# Editing a minibinder against a bacterial cytoplasmic protein

The target was a bacterial cytoplasmic protein, or possibly one domain of it. Its binding site spanned helices and loops and presented a mixture of acidic, aliphatic and aromatic side chains.

Target sequence: MLIRTHKHSINHRAEIEASALCGCFHCCASFRPAEIKDWLDDNRTALCPRCGIDAVIGDASGLPVMTVDFLKQMNRHWF

Starting minibinder, 69 residues: QNLEGKKIVYMAINIKKRKIYYVLQDKNGTVYFLQYKGKKPYVRKKFKSMEKLEKFLDYMGNFELIPLQ

The two are predicted to dock like this:
């Protein structure tokens, strides 16, 4: 599960724009897509507006992005 | 992003996408995965160790690490 979730954090603009809320699994913050200020990969990958890391997942992924324990598990796995 | 106090230790090349990234490490062992857009550096990832970075690069595939002196 955690390995396959990374794909939702890159080249994901359409999924992010379809989301109500996003989570960052680097700093474990939550925010709305409109708060995202910078994009990479030809404007397809969001950078977290709080920490600047490309670790953003939108809730349209079906992942529990608002659950702090999920974000911490992702953090421990990937970082 | 601020790169003060960090040393570039590797160049990471994605040979399929033909993109170059840089790997920096600070005094605490924290590893920074960097990409330039023009002259502006972006820290894409921060890892606790080189081992974590290497596992990430293996997951992504097609990366070669080239040590910089």
């Amino acid at each position: 599960m955690l390995i396959r979730t990374h794909k939702h954090s890159i080249n994901h603009r359409a999924e992010i724009e379809a989301s109500a809320l996003c989570g960052c699994f680097h700093c474990c913050a939550s925010f709305r897509p409109a708060e995202i200020k910078d994009w990479l990969d030809d404007n397809r990958t969001a950078l977290c507006p709080r920490c600047g890391i490309d670790a953003v997942i939108g809730d349209a992924s079906g992942l529990p992005v608002m659950t702090v324990d999920f974000l911490k598990q992702m953090n421990r796995h990937w970082f | 992003q601020n790169l003060e106090g960090k040393k570039i230790v590797y160049m990471a090349i994605n040979i399929k996408k033909r993109k170059i990234y840089y790997v920096l490490q600070d005094k605490n062992g924290t590893v920074y995965f960097l990409q330039y857009k023009g002259k502006k550096p972006y820290v894409r990832k921060k890892f606790k160790s080189m081992e974590k970075l290497e596992k990430f690069l293996d997951y992504m595939g097609n990366f070669e690490l080239i040590p910089l002196q």

All structures and binding outcomes described here were computed predictions, not measurements.

The starting binder laid its fourth strand along target L40, L47 and D54, while its first helix faced target I3, H6 and R76 to F79. Each variant was made from, and compared with, the best design so far, called the parent sequence. Residues belong to the binder unless marked as the target's.

## K45V

K45 formed a salt bridge with target D54, hydrogen-bonded to that residue's backbone and to target H6, and lay against target F79. The K45V change was predicted to hurt binding severely.

The variant could not be placed reliably on the target. Valine is short and uncharged, so it probably could not replace the polar contacts made by the lysine's tip.

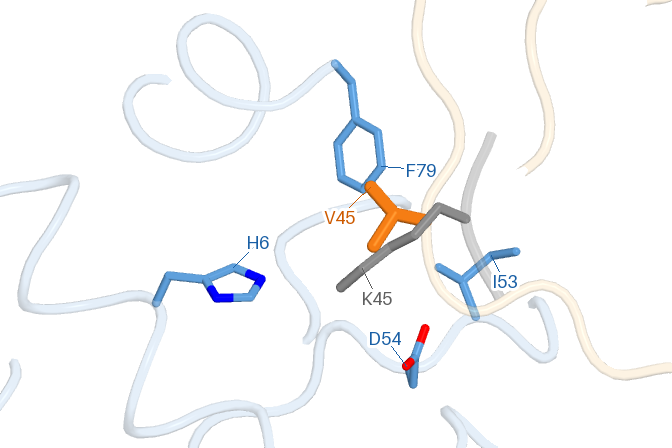
K45V near target H6, I53, D54 and F79, with the old side chain in gray, the new one in orange and target residues in blue. Dashes in these pictures mark polar contacts in a single prediction; some don't hold up in repeat predictions, and the text doesn't count them.

## R44K + K48L

R44 formed salt bridges with target D41 and D54, rested on target L40 and shared a backbone hydrogen bond with target D54. K48, in the following loop, bonded backbone to backbone with target F79. These edits were expected to weaken the complex greatly.

No dependable binding arrangement emerged. Lysine keeps arginine's charge but lacks its broad guanidinium group, which may have mattered, although K48L could also have contributed.

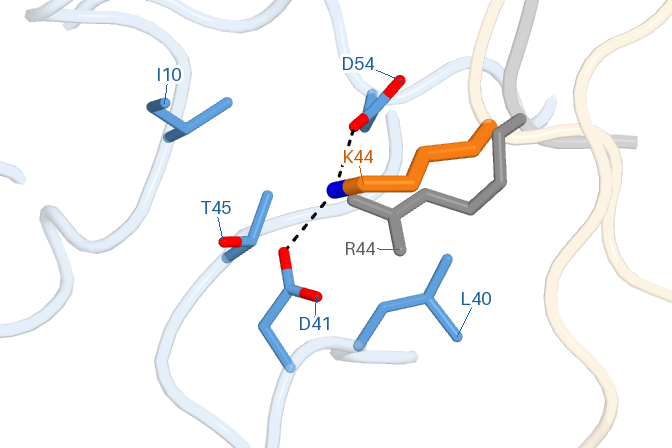
R44K near target L40, D41 and D54.

## R44Y + K45R

R44 and K45 both paired with the charge of target D54, and R44 also reached target D41. When R44Y + K45R was tried, modelled binding dropped sharply.

The binder's position became uncertain. Tyrosine removed a positive charge beside the acidic pair and arginine enlarged the neighboring side chain, but their effects could not be separated.

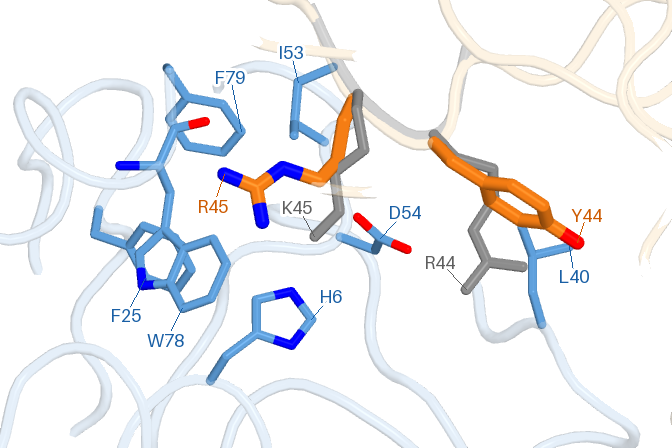
R44Y + K45R superimposed on the parent's pose, near target H6, L40, D54 and F79.

## K46I + K55F

K46, on the fourth strand, only grazed target H26, I53 and F79, and K55, on the first helix, had no lasting target contact. The K46I + K55F change was predicted to help binding, and this variant became the parent sequence.

I46 settled against target I53, and F55 against target H77 and W78. Each replaced a little-used charge with a nonpolar contact, a plausible source of the gain, though neither edit was made alone.

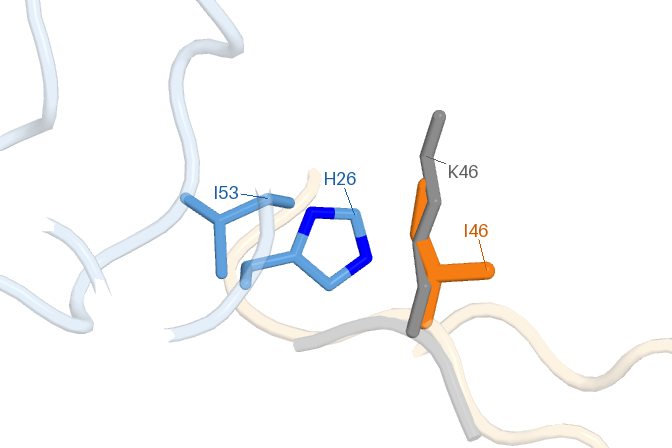
K46I near target H26 and I53.

## F55R

The newly introduced F55 lay against target H77 and W78. F55R was expected to weaken the complex, and phenylalanine was retained.

R55 made no persistent contact with the target, just as the original lysine had made none. This suggested that the two target rings were better served by an aromatic partner than by a flexible, charged one.

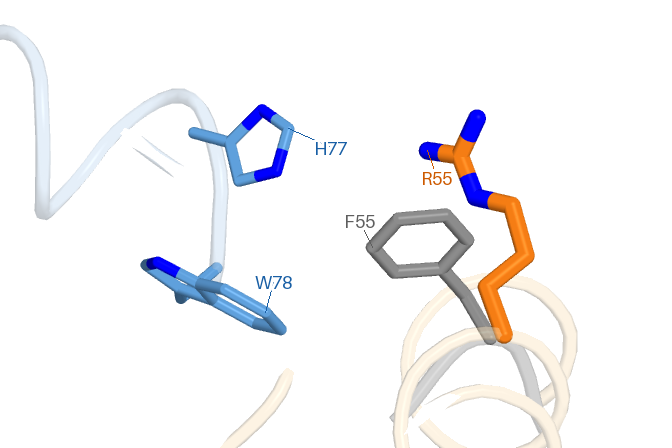
F55R near target H77 and W78.

## F33I + K45R

F33, on the third strand, had no regular target contact. In this parent, K45 engaged target D54 and F79 but no longer bonded to target H6. With F33I + K45R, predicted binding fell.

I33 stayed out of the interface, while R45 kept the salt bridge and added a hydrogen bond to target H6. K37 and Y42 gained hydrogen bonds to target W39 and D38, respectively, but K48 lost its backbone bond to target F79. Either edit might have shifted the fit.

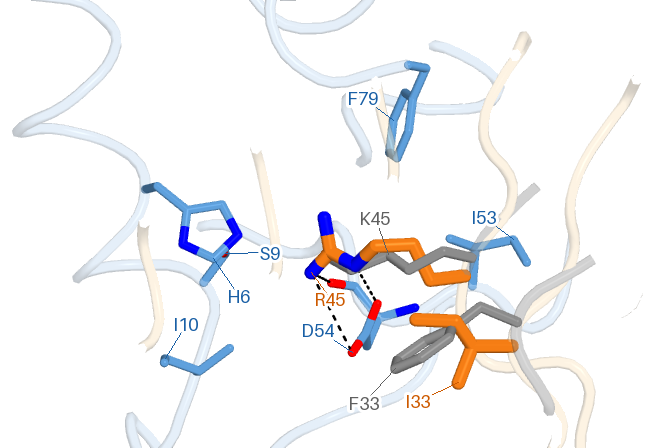
F33I + K45R, with target H6, I53, D54 and F79.

## K45R

K45, with its contacts to target D54 and F79, was next replaced alone. The K45R change hurt predicted binding, so lysine stayed.

R45 preserved those contacts and bonded to target H6, and K37 bonded to the backbone of target W39. The contacts did not explain the decline, but they showed that extra hydrogen bonds need not improve a design.

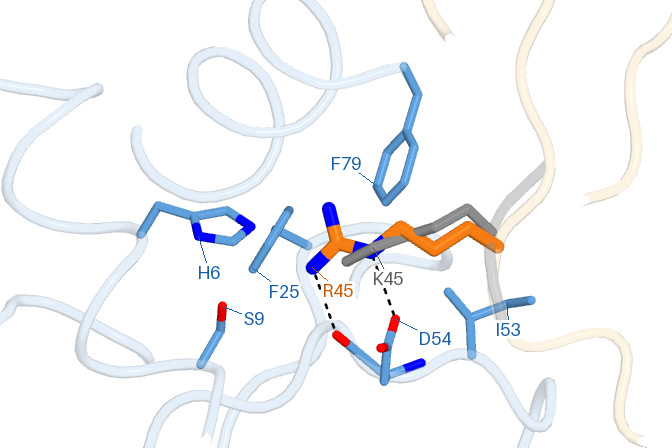
K45R near target H6, D54 and F79.

## R44I + K48R

R44 bridged target D41 and D54, while K48 both leaned on target F79 and bonded to its backbone. R44I + K48R was expected to leave the complex much weaker.

No well-defined complex was obtained. Isoleucine cannot form salt bridges, making position 44 a likely cause, although an effect of K48R could not be excluded.

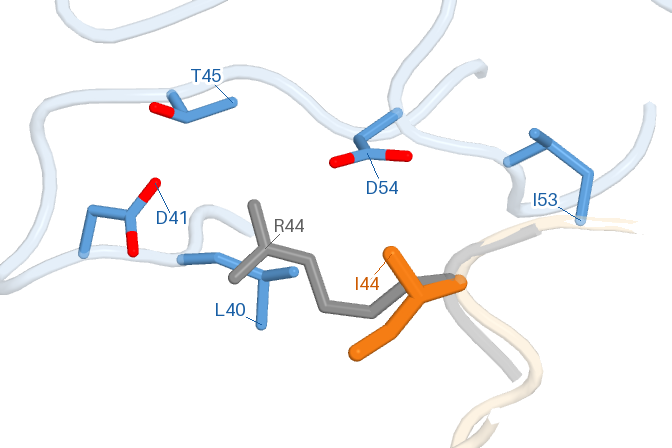
R44I near target L40, D41 and D54.

## V43Y

V43, on the fourth strand, made only glancing contact with target G52 and I53. When V43Y was tried, modelled binding rose, and the edit joined the parent sequence.

Y43 touched the same residues just as lightly. The new contacts lay nearby: K40 formed a salt bridge with target D38, and Y42 packed against and hydrogen-bonded to that aspartate. The tyrosine may therefore have acted indirectly, by adjusting how the strand sat.

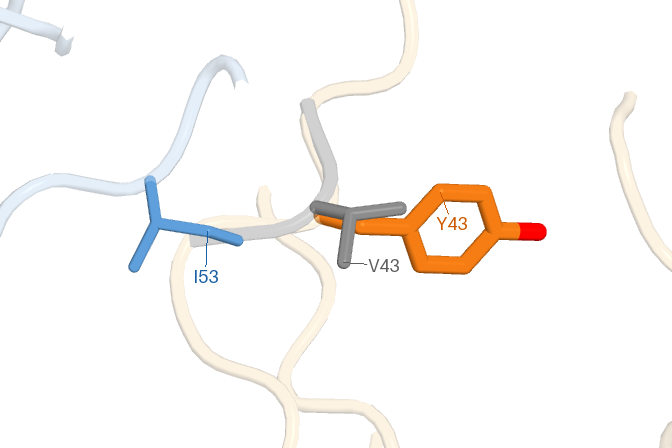
V43Y near target I53.

## Q35F + Y42Q

Q35, on the third strand, brushed target L40 and D41. Y42 lay across target D38, L40 and L47 and hydrogen-bonded to the aspartate. The Q35F + Y42Q change was predicted to hurt binding badly.

F35 and Q42 each packed only against target L40. K37 lost its contact with that leucine, and K40 lost its salt bridge to target D38. The ring added at position 35 apparently could not replace the coverage of Y42, though either edit may have done harm.

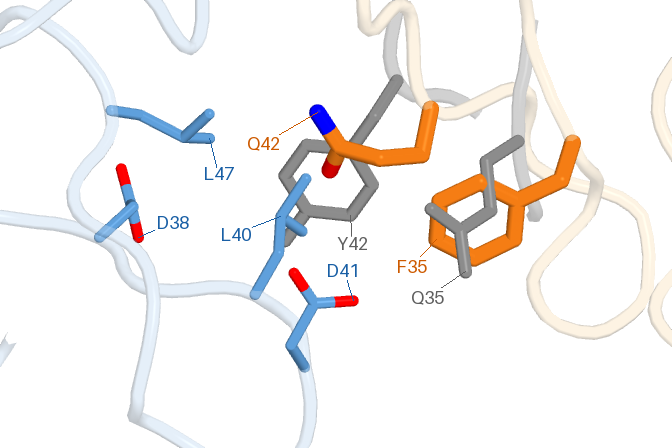
Q35F + Y42Q near target D38, L40, D41 and L47.

## I46Q + Y59F

I46 rested on target I53. Y59, on the first helix, packed against target I3, H6 and W78 and hydrogen-bonded to the backbone of target I3. I46Q + Y59F was expected to strengthen the complex, and both edits were carried forward.

Q46 now lay against target H26, while F59 kept the ring's packing without the hydrogen bond. K37 lost contact with target L40, and Y42 lost its hydrogen bond to target D38. The hydroxyl at position 59 seemed dispensable, but the contacts neither explained the gain nor assigned it to one edit.

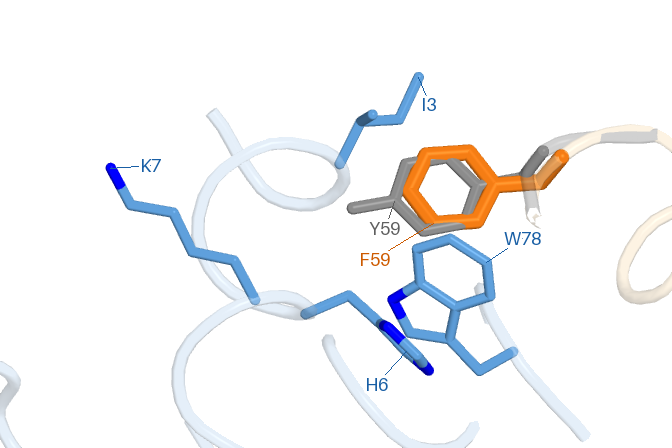
Y59F near target I3, H6 and W78.

## R44K

R44 still spanned target D41 and D54 and lay on target L40. With R44K alone, computed binding dropped steeply.

The variant had no reliable placement, so positive charge was evidently not enough. Arginine's longer reach and several hydrogen-bond donors probably let it engage both aspartates, an inference consistent with the earlier tyrosine and isoleucine variants.

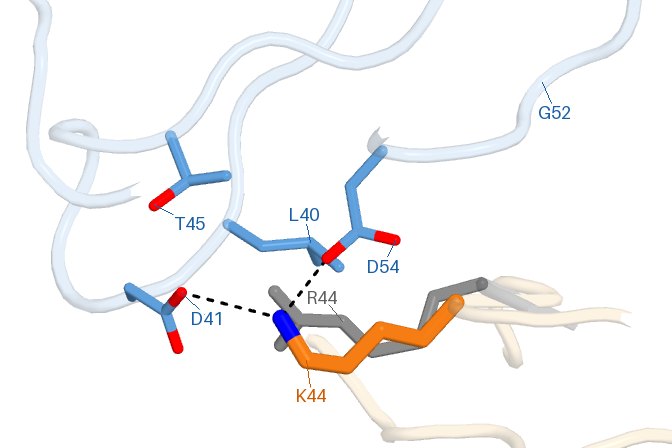
R44K beside target L40, D41, T45 and D54.

## F47R + F59L

F47, at the end of the fourth strand, touched target F79, and F59 covered target I3, H6 and W78. The F47R + F59L change greatly hurt predicted binding.

No clear binding mode remained. Two rings that faced target aromatic residues had been removed together, and lost packing at either position could have been responsible.

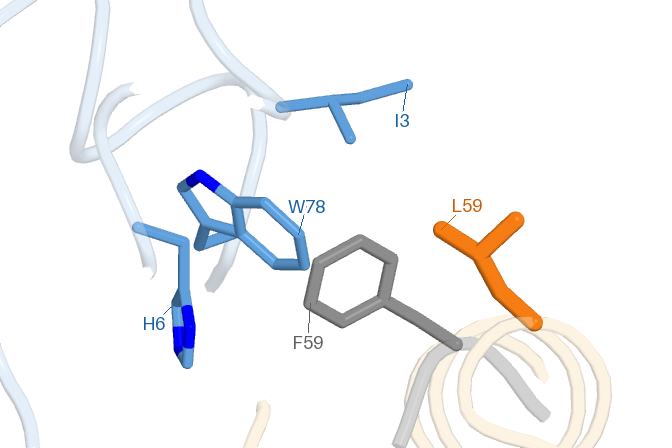
F59L superimposed on the parent's pose, near target I3, H6 and W78.

## Q35R + F55D

Q35 lay at the fringe of target L40 and D41, while F55 sat against target H77 and W78. Q35R + F55D was expected to weaken the complex severely.

The binder could not be positioned with confidence. A small, charged aspartate is a poor substitute for an aromatic face, in keeping with the F55R result, but the contribution of Q35R was unknown.

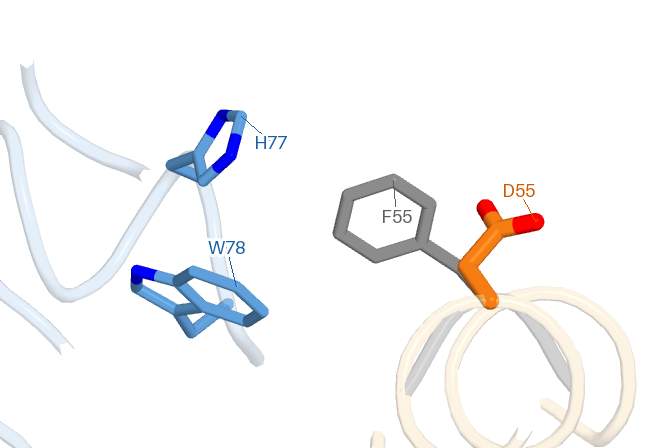
F55D superimposed on the parent's pose, near target H77 and W78.

## R44K + F47W

R44 held target D41 and D54, and F47 met target F79. When R44K + F47W was tried, modelled binding fell far below that of the parent sequence.

The new contacts were too uncertain to interpret. R44K alone had already produced a large predicted loss, so this variant said little about tryptophan except that it offered no rescue.

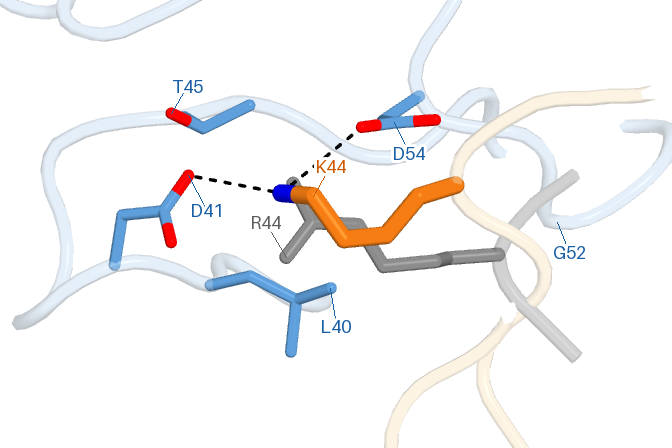
R44K with target D41, G52 and D54.

## R44Y + F59T

R44 paired with the target's two aspartates, while F59 packed against target I3, H6 and W78. The R44Y + F59T change was predicted to hurt binding greatly.

No trustworthy arrangement was found. Tyrosine lacks arginine's charge and threonine offers much less nonpolar surface than phenylalanine, so both regions may have suffered.

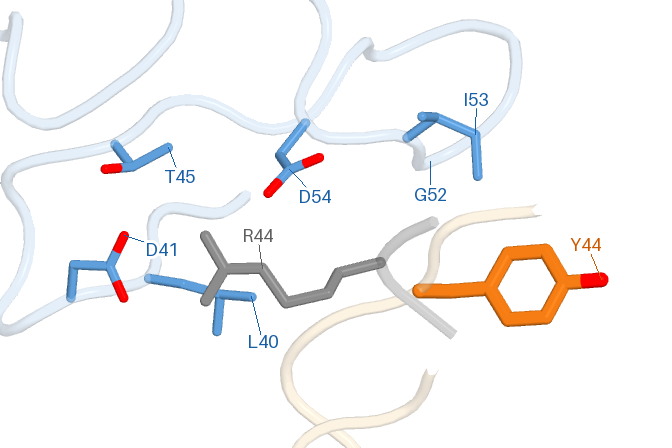
R44Y superimposed on the parent's pose, near target L40, D41 and D54.

## K40V + K48Y

In this parent, K40 only skimmed target D38, whereas K48 kept its packing and backbone bond with target F79. K40V + K48Y was expected to make the complex far weaker.

The binder's placement was unresolved. Tyrosine may have disturbed the loop that presented the backbone bond, or losing positive charge may have mattered; the pair did not distinguish these possibilities.

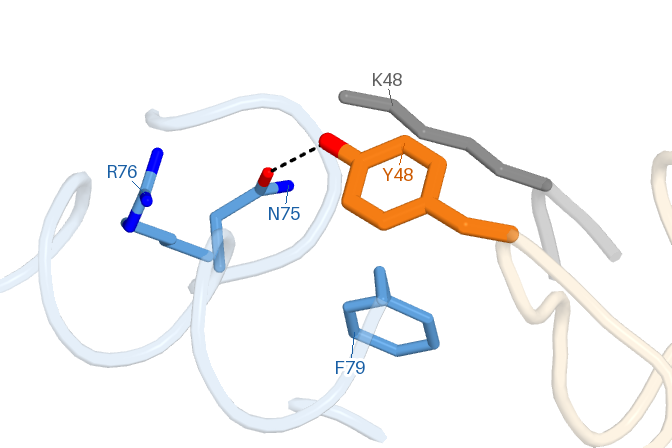
K48Y near target N75, R76 and F79.

## The design carrying V43Y + K46Q + K55F + Y59F

Best sequence overall: QNLEGKKIVYMAINIKKRKIYYVLQDKNGTVYFLQYKGKKPYYRKQFKSMEKLEFFLDFMGNFELIPLQ

This design, whose position 46 had passed through isoleucine to glutamine, was predicted to bind far better than the starting one, with a confidently modelled interface.

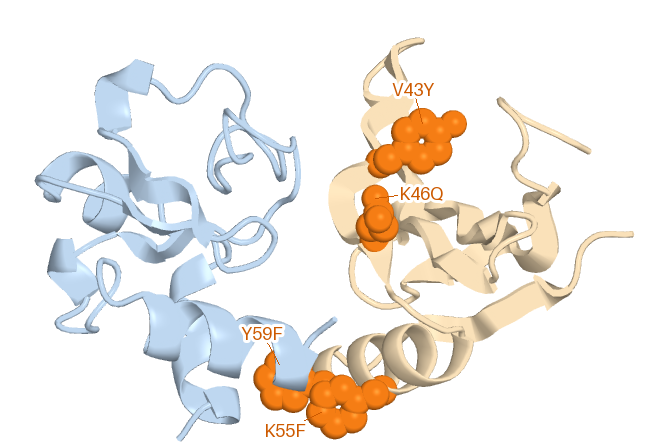
The whole final complex, with the target in pale blue, the binder in pale orange and side chains that differ from the start as orange spheres.

## What the target wanted from a binder

The predictions favored a strand carrying arginine at position 44, to span target D41 and D54, and lysine at 45, to engage target D54. Even charge-preserving swaps were unfavorable at these positions. Around them, the best design kept Y42 over target D38, L40 and L47, and backbone hydrogen bonds from R44 to target D54 and from K48 to target F79. K52 bonded to the backbone of target R76 and H77.

The predictions also favored aromatic side chains opposite the target's rings: F55 against target H77 and W78, F47 against target F79, and F59 against target I3, H6 and W78. Of these, only F55 was supported by a single-edit comparison. Tyrosine was preferred to valine at 43, probably for indirect reasons, while Q46 was favored only as part of a pair.

The clearest edits to avoid were replacements of R44 or K45 and a charged residue at 55. Variants that removed the ring at 42, 47 or 59, or replaced K48, also fared poorly in the predictions, though each carried a second edit that may have shared the blame.